Interviewer: An arginine on one helix of the Siccibacter turicensis tail fiber assembly protein meets both oily and acidic side chains of a 94-residue minibinder.

The target sequence is: MEKYLYSALSDNFYLTTEKARYIANGAWPSDGIEVSEAAFVEFTQAAPAGKIRGADKKGRPAWMDAPSLTLDEMVALDELKKQRMKSYANAYINEQQWAARLSLGRITEAEKNHFNQWLDYLDALEAIDVSDAPDILWPTPPVEQAS

The binder starts as: ELEERFELLFSKFGKYSDDEKFQRLVREVKRLIQRFKQALFKPDEDHGDHHDEFNEQDEKRFRKGLVKILMKYVEKNGLDLTYEEVKEIISLLM

Modelled complex:
């Protein structure tokens, strides 16, 4: 008896020693097959680039080519990417304290130029319409200064 | 830990435990979560020691996007799931 079960329908692994507990919770799969510990270890790692876990013709775990995203999925992903990029830029600017340094006359010309570059980057991000999803040109963030 | 969340899901939605459409929905949610994480946390060289995790704001945005997509799937496939139930499914699988 193998230690692990894989369900193609749910794309999930189960411990065979916990079957009674899974059944009590209604979570035991109807289509499970036993798999080796080596398969469990391999297919619970982070997927290789461009791959996702799925089931082969025999119902075993395998790395499959990731299917194309729908337009709605692309739009949702691009909105999230845009907001993450904006959040990072704002956090970086705040960490440098450039606004406070400018107000107190403590900013160098190099720092002022970097601040402007990051503000231009934020402006470019804000101008992106994520509904253009497959054809978005993402701006490149400025080079971070060595601190 | 993931197994515990999956068990809680089926405990709450147990009437669907043998429903292939529900099982496919659960699989689609997991696939989309993985696809979005791969696209957003694409490893550059030495940034792997940054925890590739959503901060709280990004997680909220991600959940909102997933809910929109999955509600269309629910309607298209005639599943009897409410907006709140879809949100709960996403929470349990994240």
């Amino acid at each position: 008896m193998e230690k692990y079960l894989y369900s193609a329908l749910s794309d999930n692994f189960y411990l065979t020693t916990e079957k009674a507990r899974y059944i009590a919770n209604g979570a035991w799969p109807s289509d499970g097959i036993e798999v080796s510990e080596a398969a469990f270890v391999e297919f619970t790692q982070a997927a290789p680039a461009g791959k996702i876990r799925g089931a082969d013709k025999k119902g075993r775990p395998a790395w499959m080519d990731a299917p194309s995203l729908t337009l709605d999925e692309m739009v949702a992903l691009d909105e999230l990417k845009k907001q993450r990029m904006k959040s990072y830029a704002n956090a970086y600017i705040n960490e440098q304290q450039w606004a406070a340094r400018l107000s107190l006359g403590r900013i160098t010309e190099a720092e002022k130029n970097h601040f402007n570059q990051w503000l231009d980057y934020l402006d470019a991000l804000e101008a992106i319409d994520v509904s253009d999803a497959p054809d978005i040109l993402w701006p490149t963030p400025p080079v971070e200064q060595a601190s | 830990e993931l197994e515990e969340r999956f068990e809680l899901l089926f405990s709450k939605f147990g009437k669907y435990s043998d429903d292939e459409k529900f099982q496919r929905l659960v699989r689609e949610v997991k696939r989309l979560i993985q696809r979005f994480k791969q696209a957003l946390f694409k490893p550059d060289e030495d940034h792997g020691d940054h925890h590739d995790e959503f901060n709280e704001q990004d997680e909220k945005r991600f959940r909102k996007g997933l809910v929109k997509i999955l509600m269309k799937y629910v309607e298209k496939n005639g599943l009897d799931l409410t907006y709140e139930e879809v949100k709960e499914i996403i929470s349990l699988l994240m």

How do they fit together?

Designer: That arginine, target R84, touches binder L40 and F41 and forms a salt bridge with D58. The binder's second helix runs across the site, from target S10 and D11 to L77 and L80. All structures here are computed, and each substitution's effect is inferred from predictions, not measured.

Interviewer: What does F10Y do in the binder's first helix?

Designer: The predicted effect is neutral. Either ring rests against target A27, and the added hydroxyl finds no partner, so F10 stays.

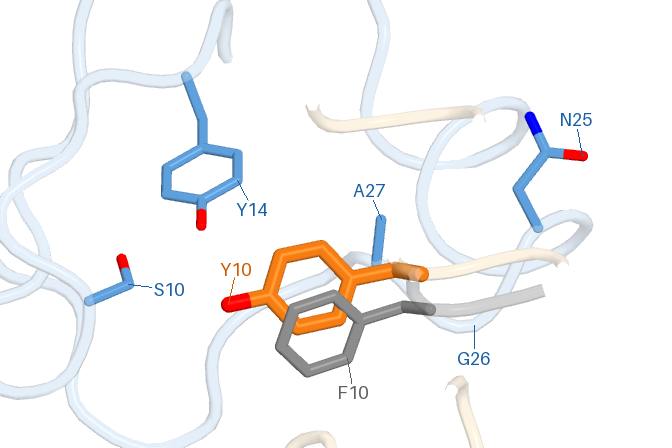
F10Y near target Y14 and A27, with the old side chain gray, the new one orange and target residues blue. Each close-up shows one of several predicted models, with close polar atoms joined by dashes; the description keeps to bonds found in a majority of the models.

Interviewer: And K30S, in the second helix?

Designer: Its predicted effect is negative. K30 hydrogen-bonds to the backbone of target S10 and D11, though it sits near the like charge of R53. Serine may be too short to replace those bonds, but this mutant has no reliable pose to inspect.

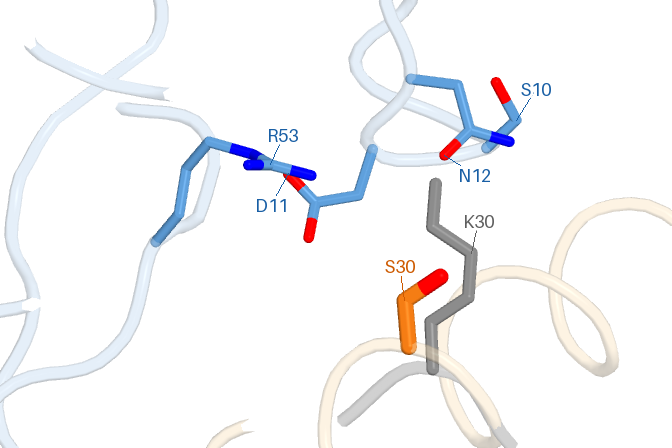
K30S beside target S10, D11, N12 and R53.

Interviewer: What about K30N?

Designer: Here the predicted effect is positive. Asparagine keeps the backbone bonds, adds one to target N12 and carries no charge near R53. Serine also removes the charge, so the amide's hydrogen bonding probably matters. This mutant becomes the parent sequence.

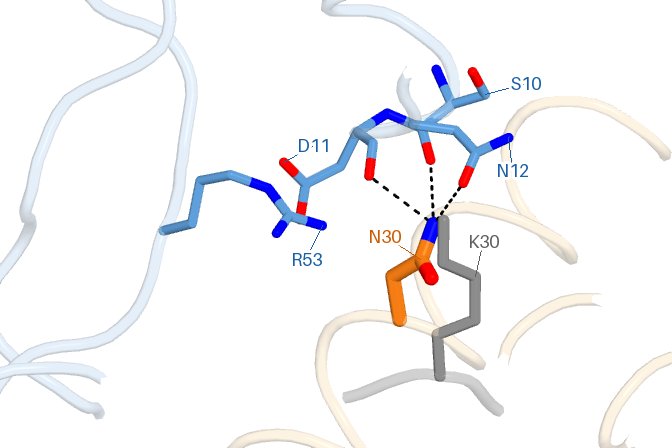
K30N with target S10, D11, N12 and R53.

Interviewer: How does R31H/Q57E compare?

Designer: The pair has a positive predicted effect and joins the parent sequence. R31 lay against target I52; histidine keeps that contact while also touching and hydrogen-bonding to D11. Position 57 makes no lasting contact either way. Histidine is the likelier contributor, though neither substitution is tested alone.

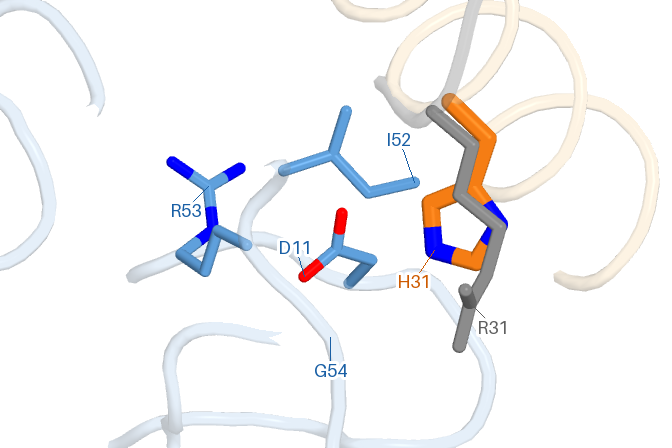
R31H among target D11, I52, R53 and G54.

Interviewer: Does L2F change anything?

Designer: The prediction is essentially unchanged. Leucine already touches target F40, and phenylalanine adds target F13 without apparent benefit. L2 remains.

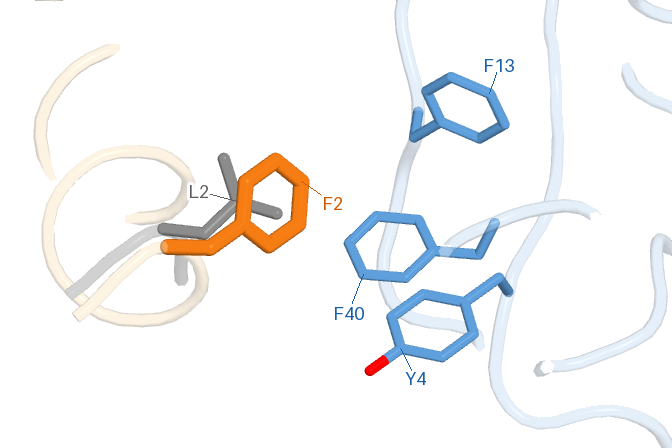
L2F near target Y4, F13 and F40.

Interviewer: What happens with R27E?

Designer: The predicted effect is strongly negative. R27 lies along target L9, S10 and D11, with a backbone-to-backbone hydrogen bond to S10. Glutamate would put a negative charge near D11, so repulsion is plausible, although the mutant's placement is too uncertain to confirm it.

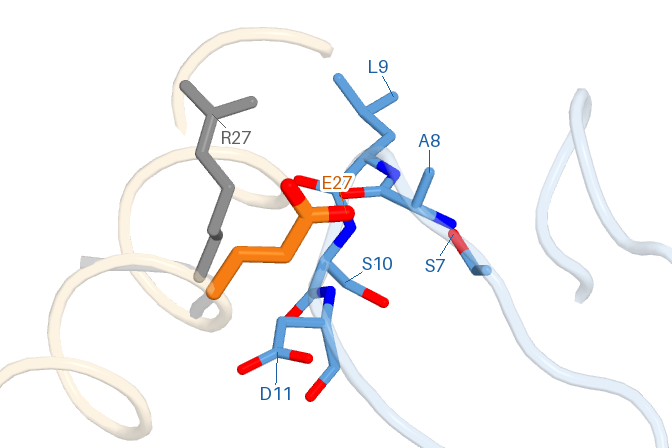
R27E laid onto the earlier design's pose, beside target residues S7 through D11.

Interviewer: And L32Y/L93Q?

Designer: Together they have a large negative predicted effect. Tyrosine meets target E73 as leucine did, and position 93 only grazes target N12 in either form. Elsewhere, binder R27 loses its packing against target L9, and binder N30 and H31 lose theirs against D11. The larger ring may shift the helix, but L93Q could contribute.

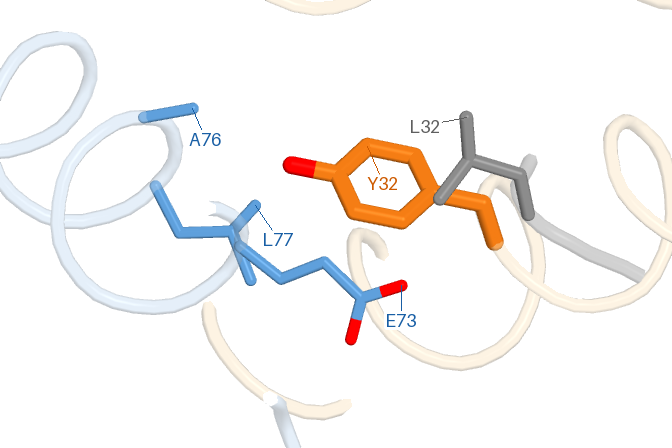
L32Y near target E73, A76 and L77.

Interviewer: What comes of S17T/Q34E?

Designer: This mutant's predicted effect is negative. Position 17 gives up only a faint touch on target G26. Q34, however, hydrogen-bonds to target D11 and the R53 backbone, whereas glutamate retains only the I52 contact. An amide can donate hydrogen bonds and a carboxylate cannot, which may explain the loss.

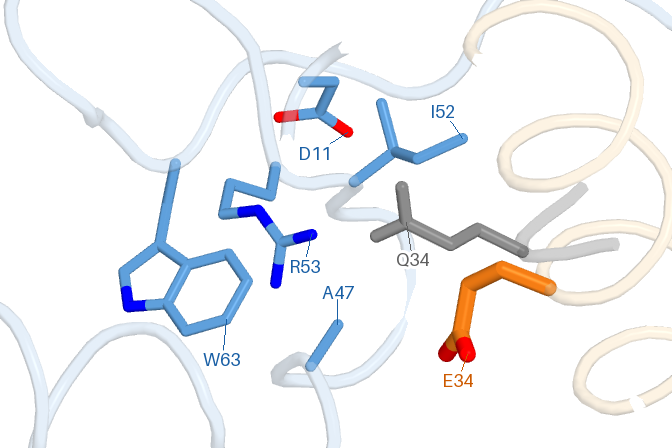
Q34E surrounded by target D11, A47, I52, R53 and W63.

Interviewer: How about L32F/D44A?

Designer: The predicted effect is sharply negative. Phenylalanine still touches target E73, and position 44 has no consistent partner before or after. The same packing on target L9 and D11 disappears as with L32Y/L93Q. That suggests a ring at 32 disturbs the helix, though both mutants carry a second substitution.

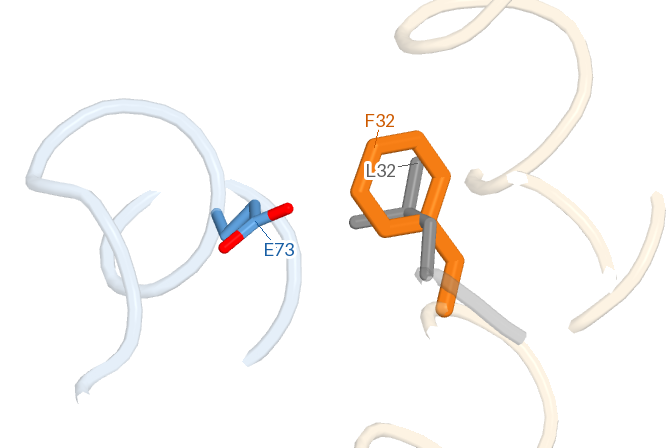
L32F beside target E73.

Interviewer: What does V26H/H31Q do?

Designer: It leaves the prediction about level. Histidine at 26 touches target S10 and N12, just as valine does. Glutamine at 31 loses the hydrogen bond to target D11 and only brushes its neighbors. That bond may be dispensable, or the substitutions may offset each other. The parent sequence stands.

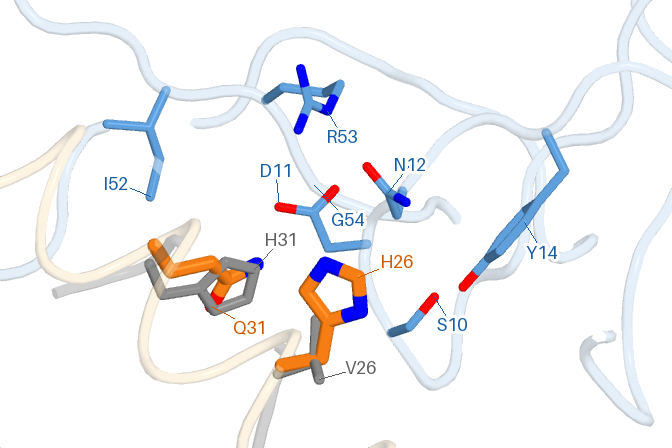
V26H/H31Q with target S10, D11, N12, I52 and R53.

Interviewer: And P43F, toward the end of the second helix?

Designer: A positive predicted effect carries it into the parent sequence. Proline has no regular contact with the target, while phenylalanine reaches target K81, M85 and W138. Methionine, tryptophan and the lysine's hydrocarbon stem offer a nonpolar surface that suits a ring. Removing proline may also help the helix.

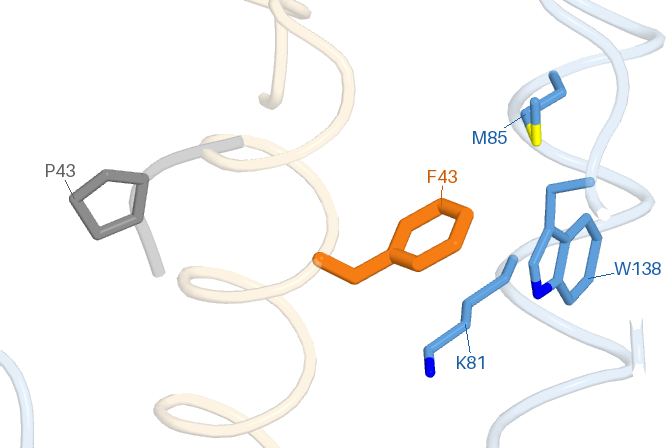
P43F at target K81, M85 and W138, with the old binder laid onto the new pose.

Interviewer: What about G48P/H50N in the following loop?

Designer: The predicted effect is positive, and both substitutions are kept. Neither original residue holds a contact with the target. N50 now lies against target M85 and P141, and binder D52 gains contact with target Y88. P48 has no steady partner but might stiffen the loop; their contributions cannot be separated.

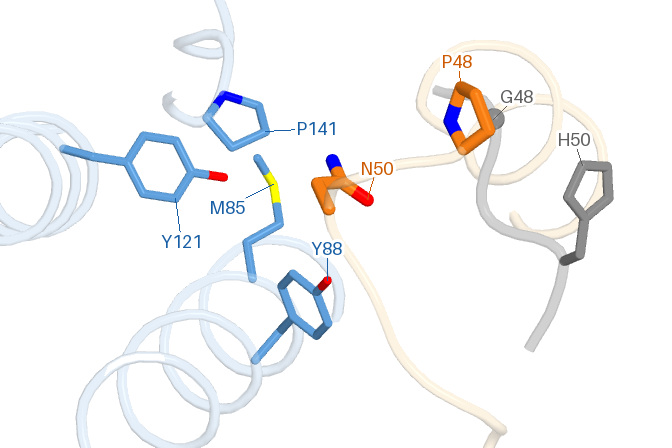
G48P/H50N near target M85, Y88, Y121 and P141, with the old binder laid onto the new pose.

Interviewer: How does G14E/Q23F fare?

Designer: It comes out neutral in the prediction and is not kept. Position 14 loses a glancing contact with target N25. Phenylalanine at 23 still touches target L9 and S10, but trades glutamine's hydrogen bond to Y14 for contact with A27, W28 and P29, perhaps an even exchange.

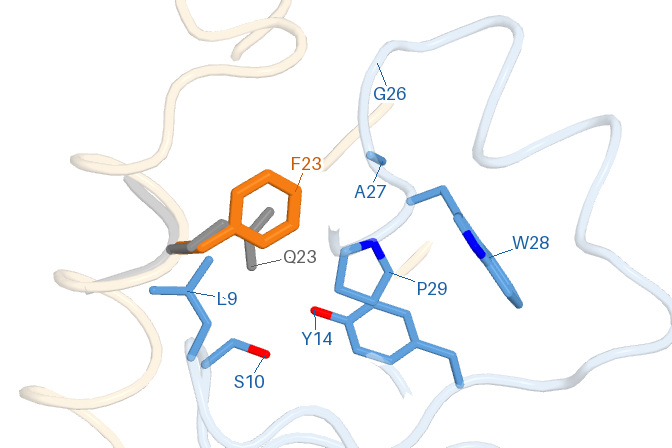
Q23F among target L9, S10, Y14, A27, W28 and P29.

Interviewer: And Q23F/R27V?

Designer: For that combination, the predicted effect is negative. F23 touches only target L9 and S10, without the Y14 bond. Valine keeps contact with target S10 and D11 but loses L9 and the backbone bond to S10. Since Q23F is tolerated alongside G14E, and R27E also does poorly, losing the arginine is the likelier cause.

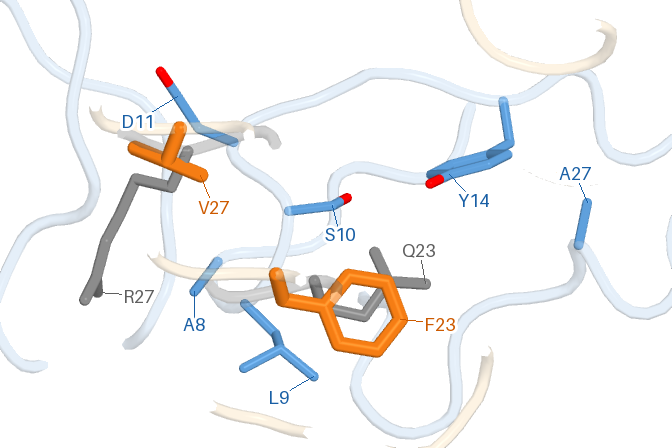
Q23F/R27V near target L9, S10, D11, Y14 and A27.

Interviewer: What does F10L do?

Designer: There is no appreciable predicted effect. Phenylalanine now contacts target Y14, Y22 and A27, while leucine meets R21, Y22 and N25. This patch seems to accept several bulky side chains, and F10 stays.

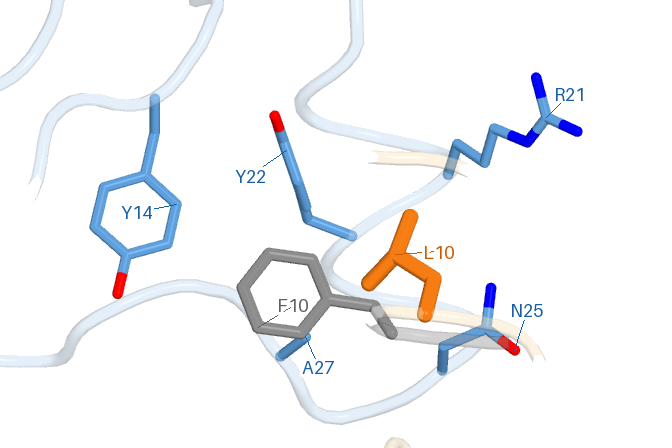
F10L with target Y14, R21, Y22, N25 and A27.

Interviewer: And G14E by itself?

Designer: Its predicted effect is negligible. Glycine hardly reaches target N25 and glutamate finds no stable partner, so it is not adopted. This also suggests that Q23F is roughly neutral in their shared mutant.

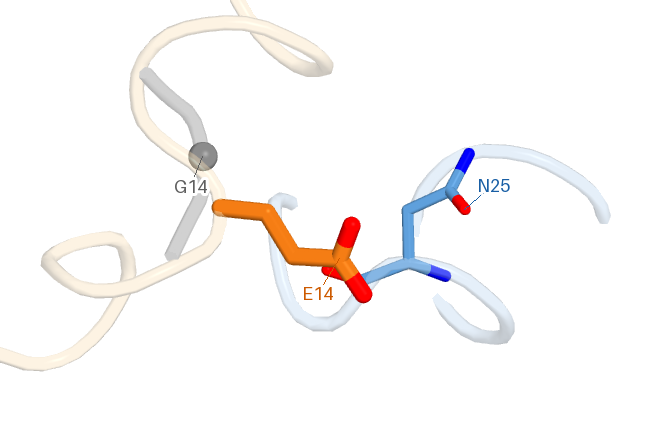
G14E near target N25.

Interviewer: Which design is best overall?

Designer: The one carrying K30N/R31H/P43F/G48P/H50N/Q57E. It is predicted to be far better than the start, with a confidently modelled interface.

Its sequence is: ELEERFELLFSKFGKYSDDEKFQRLVREVNHLIQRFKQALFKFDEDHPDNHDEFNEEDEKRFRKGLVKILMKYVEKNGLDLTYEEVKEIISLLM

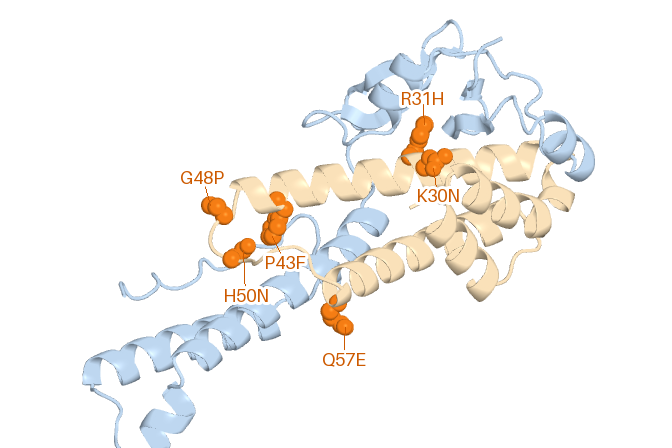
The final complex, with the target pale blue, the binder pale orange and side chains that differ from the start as orange spheres.

Interviewer: So what does this target want from a binder?

Designer: Around target L9 through N12, the predictions favor arginine at binder position 27 and neutral hydrogen-bonding amides at 30 and 34. Histidine fits at 31, though it may not be essential. Along the target's helical face, they favor a phenylalanine at 43 against M85 and W138, with the P48/N50 loop beside it. Binder F36, L40 and F62 cover target L77 and L80, and D44 and D58 pair with R84, although their individual importance is untested.

Positions 2, 10, 14 and 23 look tolerant. The predictions argue against glutamate at 27 and serine at 30 and, less certainly because they come from paired substitutions, against valine at 27, glutamate at 34 and aromatic rings at 32.